A tyrosine on a strand is the only aromatic residue at this site on the RNA-binding S4 domain-containing protein from Eubacteriales. Beside it runs a loop bearing glutamate and asparagine.

Target: MSEAVFIGTDFIRLDAFLKLCGAATTGGEAKLAVGGGLVLVNGEVCTARGRKLRENDEITYENAVYTVRKWIK

Starting antibody Fv: VH: EVQLVESGGGLVQPGGSLRLSCAASGFILGIVSIHWVRQAPGKGLEWVASIRASLGSIYYADSVKGRFTISADTSKNTAYLQMNSLRAEDTAVYYCARLVPAALDYWGQGTLVTVSS VL: DIQMTQSPSSLSASVGDRVTITCRASQRVYDYYRLAWYQQKPGKAPKLLIYSASRLYSGVPSRFSGSRSGTDFTLTISSLQPEDFATYYCQQMNKNNSATFGQGTKVEIK

Predicted structure:
Amino acid sequence: MSEAVFIGTDFIRLDAFLKLCGAATTGGEAKLAVGGGLVLVNGEVCTARGRKLRENDEITYENAVYTVRKWIK
Amino acid sequence: EVQLVESGGGLVQPGGSLRLSCAASGFILGIVSIHWVRQAPGKGLEWVASIRASLGSIYYADSVKGRFTISADTSKNTAYLQMNSLRAEDTAVYYCARLVPAALDYWGQGTLVTVSS
Amino acid sequence: DIQMTQSPSSLSASVGDRVTITCRASQRVYDYYRLAWYQQKPGKAPKLLIYSASRLYSGVPSRFSGSRSGTDFTLTISSLQPEDFATYYCQQMNKNNSATFGQGTKVEIK
């Protein structure tokens, strides 16, 4: 089961998401992780830091899987 | 180009100590998990330990906990495995590998550790 | 921790044969994204073949495929080639970042 990460907007950038969920500790780490091909979005390598993640997108980094969820009201 | 190079293996007596190094190039070691995996002669793969320096996350297999210490020097882009109180059953080729994205995609060539009287 | 039981321990097959290797997890693996298959030739480090249970790693021939059914994870070689003589390992990464390998399957070509 993946870890749910709640966002308050319609989408979040991939680099911002990695920081939000604690998968990356700094923006610099997030930038290097994405640019280095270390992150999967929906099972595929994604190198676009600004990839817009929306509800139900799944992000894999290292040994963890995160699912984007939206706050309800 | 991504590379991992192990060094520091050799012959050591039971109860002795040895430090292995895993030098990384082509990526920043501290932002991924580095894993040590060993293989005894004629046997399968056995996970030993892992470190992700950026998170301070360190894990050990039960068979080595208390005897082995994994560490990293991010300024040298190098991970280490300090092996103390070595036993004959620790005899193996020791590989380091990086975890990316959810699998060990690059492995070093391995370094042999022989624990024998 | 999840244990991985791999079968068979060895097999012999002819070039062109379809070969299937199975790993069974000791309990349901919800996060199949952490399942991988490796090939190892004598004297060499393992090479990644399949990640996330079924995704082909870059540069790996398309004759290799992976699948999942319940607690069973399968590596298939659709048409065995001479260079596929090797030992194959499955691997599951536990939530605590530890890894569990299957015991290995040695593939010998007749």
């Amino acid at each position: 089961m993946s870890e749910a990460v709640f966002i308050g907007t319609d989408f979040i950038r991939l680099d911002a998401f990695l920081k939000l969920c604690g998968a990356a500790t700094t923006g610099g780490e997030a930038k290097l992780a994405v640019g280095g091909g270390l992150v999967l979005v929906n099972g595929e390598v994604c190198t676009a830091r600004g990839r817009k993640l929306r509800e139900n997108d799944e992000i894999t980094y290292e040994n963890a899987v995160y699912t984007v969820r939206k706050w309800i009201k | 180009e991504v590379q991992l190079v192990e060094s520091g293996g050799g012959l050591v007596q039971p109860g002795g100590s040895l430090r292995l190094s895993c030098a990384a190039s082509g990526f920043i070691l501290g932002i991924v998990s580095i894993h040590w995996v060993r293989q005894a002669p004629g046997k399968g793969l056995e996970w030993v330990a892992s470190i992700r320096a950026s998170l301070g996350s360190i894990y050990y297999a039960d068979s080595v906990k208390g005897r082995f210490t994994i560490s990293a020097d991010t300024s040298k882009n190098t991970a280490y495995l300090q092996m103390n109180s070595l036993r004959a059953e620790d005899t193996a080729v020791y590989y380091c590998a990086r975890l990316v994205p959810a699998a060990l995609d690059y492995w070093g060539q391995g370094t042999l550790v022989t624990v024998s009287s | 921790d999840i244990q991985m039981t791999q079968s068979p321990s060895s097999l012999s097959a002819s070039v062109g044969d379809r070969v299937t290797i199975t790993c069974r997890a000791s309990q349901r693996v919800y996060d199949y994204y952490r399942l991988a298959w490796y090939q190892q030739k004598p004297g060499k480090a393992p090479k990644l073949l399949i990640y996330s249970a079924s995704r082909l790693y870059s540069g790996v021939p398309s004759r290799f495929s992976g699948s999942r059914s319940g607690t069973d994870f399968t590596l298939t070689i659709s048409s065995l080639q001479p260079e596929d003589f090797a030992t194959y390992y499955c691997q599951q990464m536990n939530k605590n970042n530890s890894a569990t390998f299957g015991q290995g399957t040695k593939v010998e070509i007749k």

All structures and outcomes here were computed, and none was measured. Binder residues are marked HC (heavy chain) or LC (light chain) and numbered sequentially along each, while unmarked residues are the target's. Each mutant was made from, and compared with, the baseline, meaning the best design so far.

## Mutant 1: HC V100F

HC Val100 sat in CDR-H3 of a starting design that had no reliable pose. The change was predicted to be highly advantageous and became the baseline. HC Phe100 packed against Val45, its larger ring probably supplying a hydrophobic anchor.

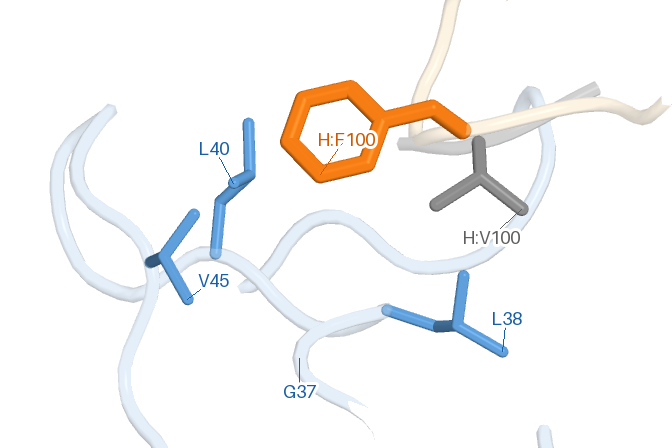
HC V100F near Gly37, Leu38, Leu40 and Val45, with old side chains gray, new ones orange and target residues blue. Here and below, any dashes link polar atoms that lie close in one sampled model; the text counts only contacts that most of the models share.

## Mutant 2: HC S54D

HC Ser54, in CDR-H2, grazed Thr25 and Glu29. Aspartate was predicted to be severely damaging. No credible pose remained, perhaps because its carboxylate repelled Glu29.

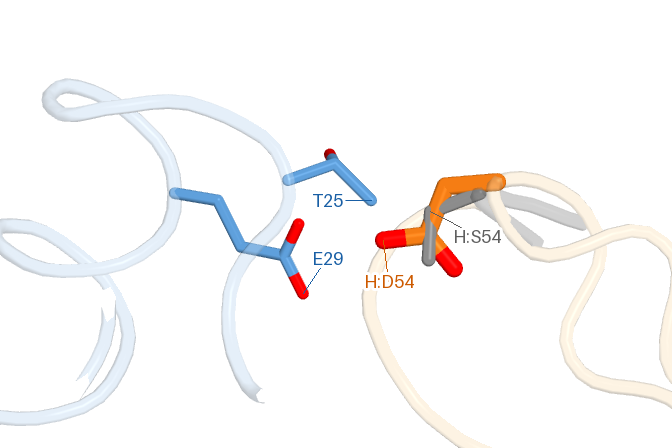
HC S54D laid onto the baseline pose, beside Thr25 and Glu29.

## Mutant 3: HC S54L

The same serine, lightly touching Thr25 and Glu29, became leucine. This was predicted to be damaging. Leucine kept no consistent contact, suggesting that this polar spot had little use for hydrophobic bulk.

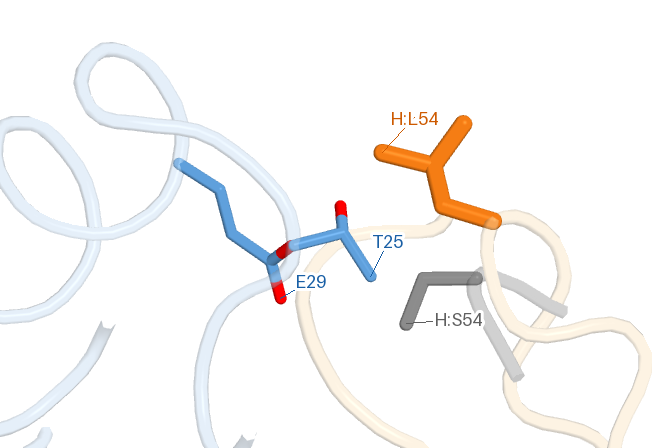
HC S54L with Thr25 and Glu29.

## Mutant 4: HC A53Q + HC F100I

HC Ala53, in CDR-H2, had no lasting contact, while HC Phe100 rested on Val45. The pair was predicted to be very damaging. The model could no longer place the antibody reliably. Losing the ring was a plausible cause, though the glutamine may have contributed.

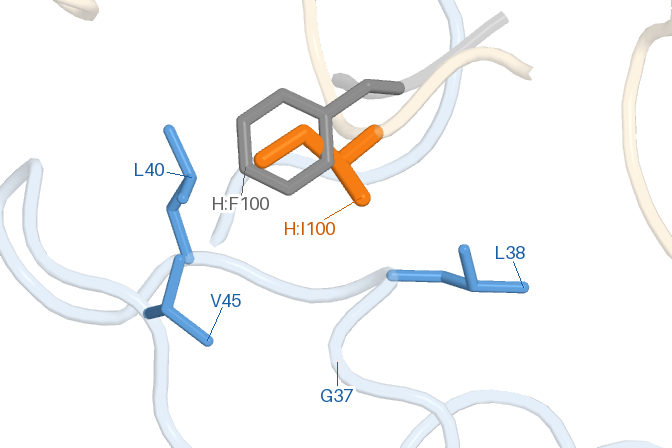
HC F100I near Gly37, Leu38, Leu40 and Val45.

## Mutant 5: LC Y51R

LC Tyr51, a framework residue, lay against Leu40 and Val45. Replacing it was predicted to be damaging. Arginine hydrogen-bonded to the Gly43 backbone, which apparently did not repay the lost hydrophobic packing.

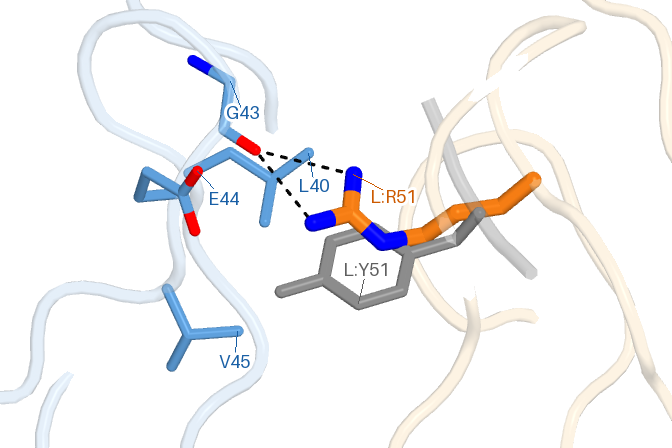
LC Y51R with Leu40, Gly43, Glu44 and Val45.

## Mutant 6: HC L99F + HC A102S

In CDR-H3, HC Leu99 packed against Glu62, and HC Ala102 shared a backbone-to-backbone hydrogen bond with it. Together the changes were predicted to be strongly damaging. Phenylalanine packed against Glu62 and Asn63, and LC Asn97 reached Asn63, but serine only brushed those two residues. The lost backbone bond may have outweighed the added packing, and either change could have disrupted it.

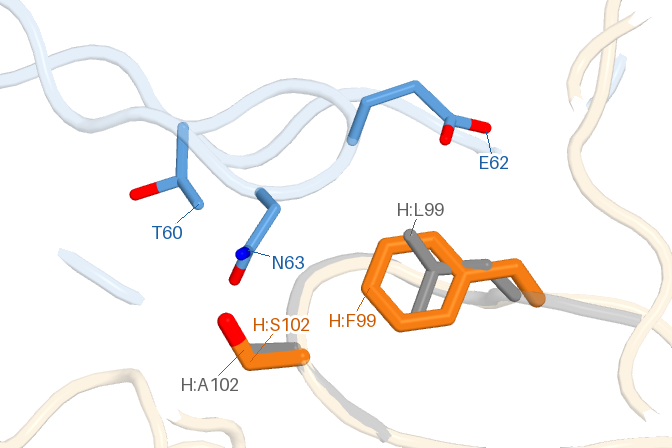
HC L99F + HC A102S with Thr60, Glu62 and Asn63.

## Mutant 7: HC R98N + HC F100M

HC Arg98 skimmed Leu38, and HC Phe100 contacted Val45. The predicted effect was severely damaging. No dependable pose was found. Flexible methionine may have been a poor substitute for a rigid ring, but its effect could not be separated from the asparagine's.

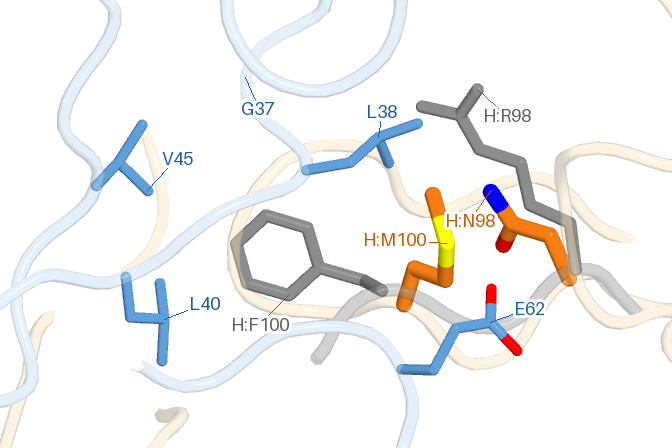
HC R98N + HC F100M overlaid on the baseline pose, near Leu38, Leu40, Val45 and Glu62.

## Mutant 8: HC L55K

HC Leu55, in CDR-H2, leaned on Thr25. Lysine was predicted to be advantageous and joined the baseline. It retained that packing and added a hydrogen bond to the Gly22 backbone. Its hydrocarbon stem probably stood in for leucine while its amine reached a carbonyl.

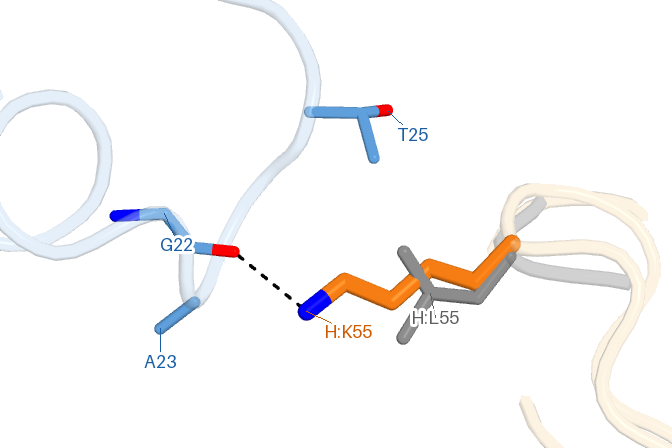
HC L55K with Gly22, Ala23 and Thr25.

## Mutant 9: HC P101Y

HC Pro101, in CDR-H3, nestled against Leu38, Leu40 and Thr60. Tyrosine there was predicted to be highly damaging. It kept Leu40 and Thr60 and made a backbone bond with Glu62, and new hydrogen bonds formed elsewhere to Glu29 and Asn63. However, HC Phe100 lost Val45, and LC Tyr33 lost Gly43 and Glu58. The bulky ring probably pushed the interface out of register.

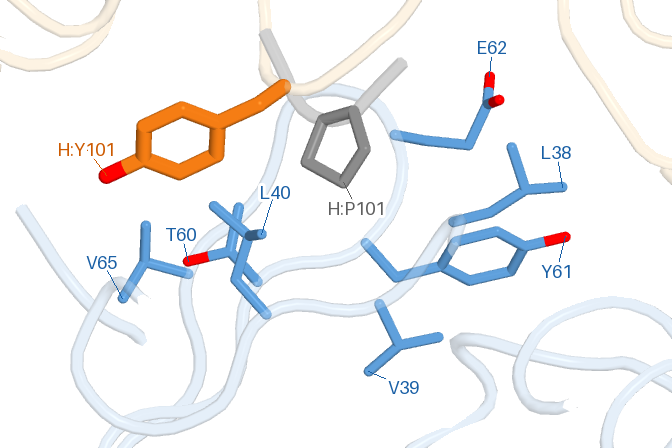
HC P101Y among Leu38, Leu40, Thr60 and Glu62.

## Mutant 10: HC P101A + LC Y30D

HC Pro101 touched Leu38, Leu40 and Thr60, whereas LC Tyr30, in CDR-L1, had no persistent partner. This combination was predicted to be advantageous, and both changes entered the baseline. Alanine packed only against Leu40, and aspartate just reached Met1. HC Ile28 gained Leu32, HC Leu99 gained Asn63 and HC Ser54 hydrogen-bonded to Glu29, while LC Tyr33 left Gly43 and Glu58. A smaller residue may have let the heavy chain settle, but neither change was tested alone.

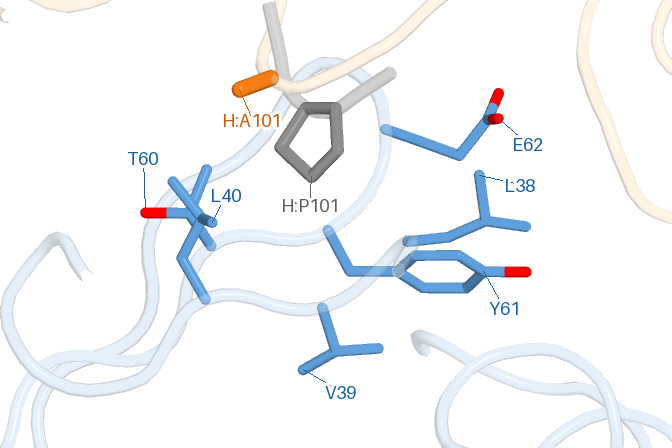
HC P101A among Leu38, Leu40, Thr60 and Glu62.

## Mutant 11: HC V32I + HC F100V

HC Val32, in CDR-H1, grazed Leu38 and Glu62, and HC Phe100 now covered Leu38, Leu40 and Val45. The mutant was predicted to be very damaging. Isoleucine packed against Leu38, Tyr61 and Glu62, but valine made only glancing contacts and missed Val45. Despite some gains elsewhere, HC Ser54 lost Glu29 and HC Lys55 lost Thr25. Valine was probably too short to span the hydrophobic patch, although the changes were not separated here.

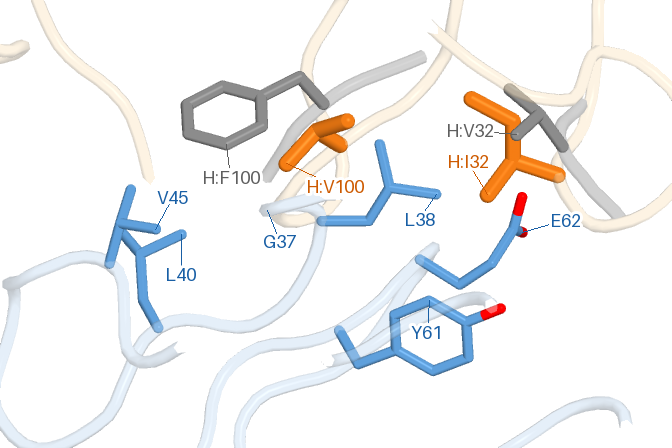
HC V32I + HC F100V with Leu38, Leu40, Val45, Tyr61 and Glu62.

## Mutant 12: HC S54D

In this baseline, HC Ser54 hydrogen-bonded to Glu29. Aspartate was again predicted to be severely damaging. Its negative charge sat close to Glu29, HC Ile31 lost Glu29 and Tyr61, and HC Arg52 lost its bond to the Ala23 backbone. Repulsion likely unsettled both neighboring loops.

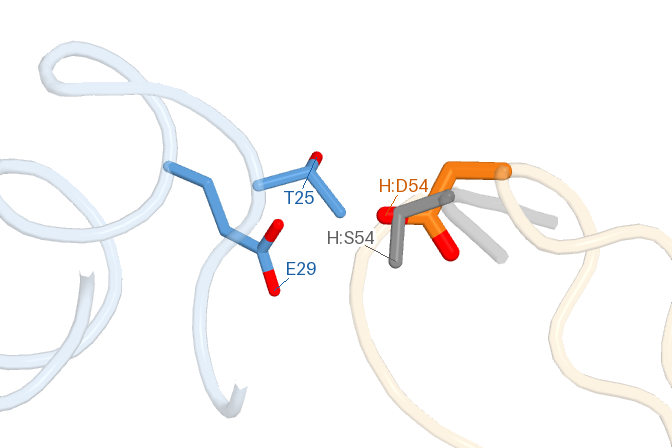
HC S54D beside Thr25 and Glu29.

## Mutant 13: HC V32I + LC R34K

HC Val32 lightly touched Leu38 and Glu62. LC Arg34, in CDR-L1, packed against Asn63 and hydrogen-bonded to both its backbone and side chain. The pair was predicted to be tolerated, with no clear gain, and was not kept. Isoleucine packed against Leu38 and Tyr61, while lysine lost only the side-chain bond. Hydrogen bonds to Tyr61 and Glu29 also disappeared, so extra packing may have offset polar losses. This result pointed to HC F100V as the main liability in mutant 11.

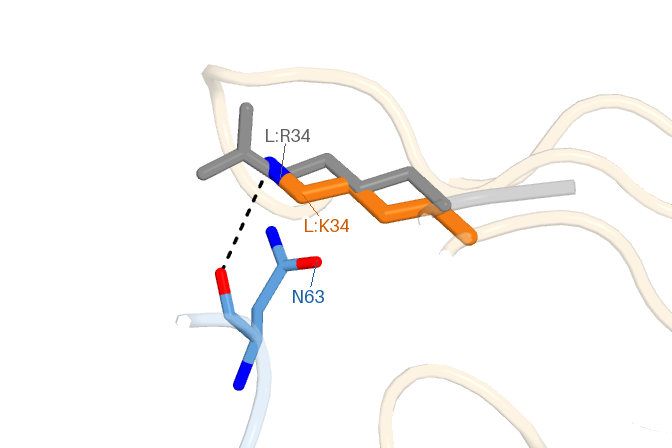
LC R34K with Asn63.

## Mutant 14: LC D30I

LC Asp30 made marginal contact with Met1. Isoleucine was predicted to be tolerated, and the baseline stood. It packed against Met1, while LC Met93 lost Asn63. This position seemed indifferent to charge, hinting that the aspartate itself contributed little in mutant 10.

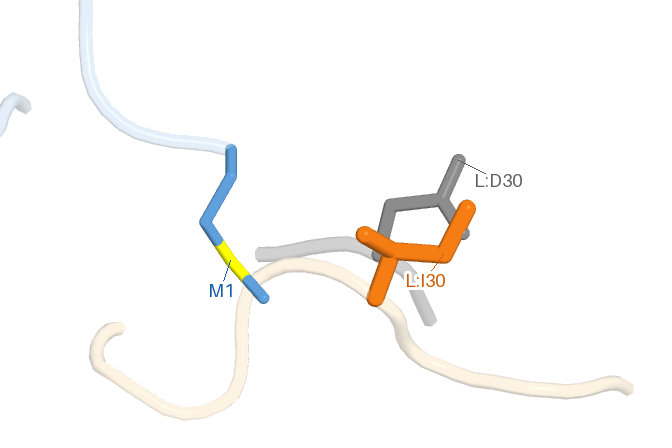
LC D30I with Met1.

## Mutant 15: LC Y33I

LC Tyr33, in CDR-L1, lay across Ala64 and Val65. The change was predicted to be tolerated but no improvement, and it was dropped. Isoleucine kept only Val65, and LC Arg34 lost its packing and side-chain bond with Asn63. The contacts did not explain why these losses cost so little.

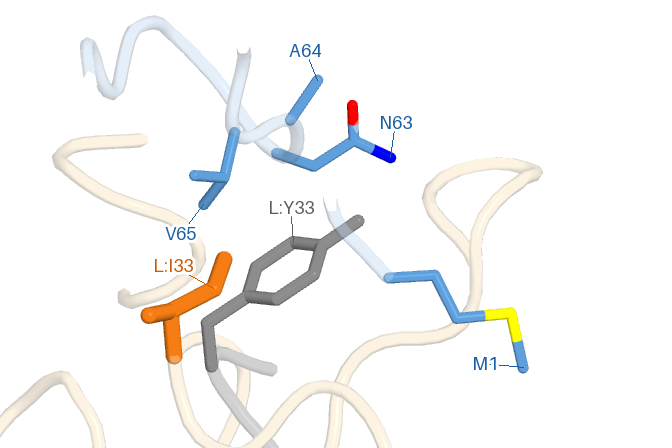
LC Y33I with Met1, Asn63, Ala64 and Val65.

## The final design

Mutant 10 was the best overall, carrying HC L55K + HC V100F + HC P101A + LC Y30D. It had a confidently modelled interface and was predicted to bind far better than the start.

Final sequence: VH: EVQLVESGGGLVQPGGSLRLSCAASGFILGIVSIHWVRQAPGKGLEWVASIRASKGSIYYADSVKGRFTISADTSKNTAYLQMNSLRAEDTAVYYCARLFAAALDYWGQGTLVTVSS VL: DIQMTQSPSSLSASVGDRVTITCRASQRVDDYYRLAWYQQKPGKAPKLLIYSASRLYSGVPSRFSGSRSGTDFTLTISSLQPEDFATYYCQQMNKNNSATFGQGTKVEIK

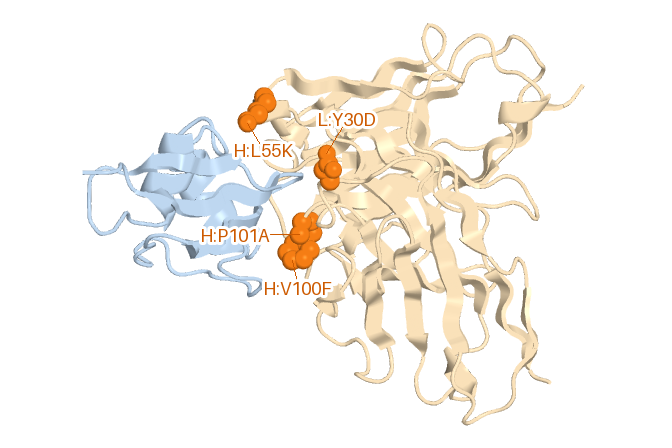
The final complex, with the target pale blue, the binder pale orange and side chains that differ from the start as orange spheres.

## What the target wants

The predictions favored an aromatic ring at HC 100 over Leu38, Leu40 and Val45, with a small neighbor at HC 101. Around Glu29 they favored hydrogen-bond donors and positive charge: HC Ser54 bonded to it, HC Arg52 formed a salt bridge, and HC Lys55 reached the nearby Gly22 backbone. HC Ile28 and HC Ile31 covered Leu32.

In the model, the Glu62–Asn63 loop was held by HC Leu99 packing and by hydrogen bonds from HC Ser33, the HC Ala102 backbone, LC Arg34, LC Asn94 and LC Asn97. LC 30 and LC 33 both accepted isoleucine.

The predictions disfavored aspartate or leucine at HC 54, tyrosine at HC 101, arginine at LC 51, HC L99F + HC A102S, and every mutant that gave up the ring at HC 100.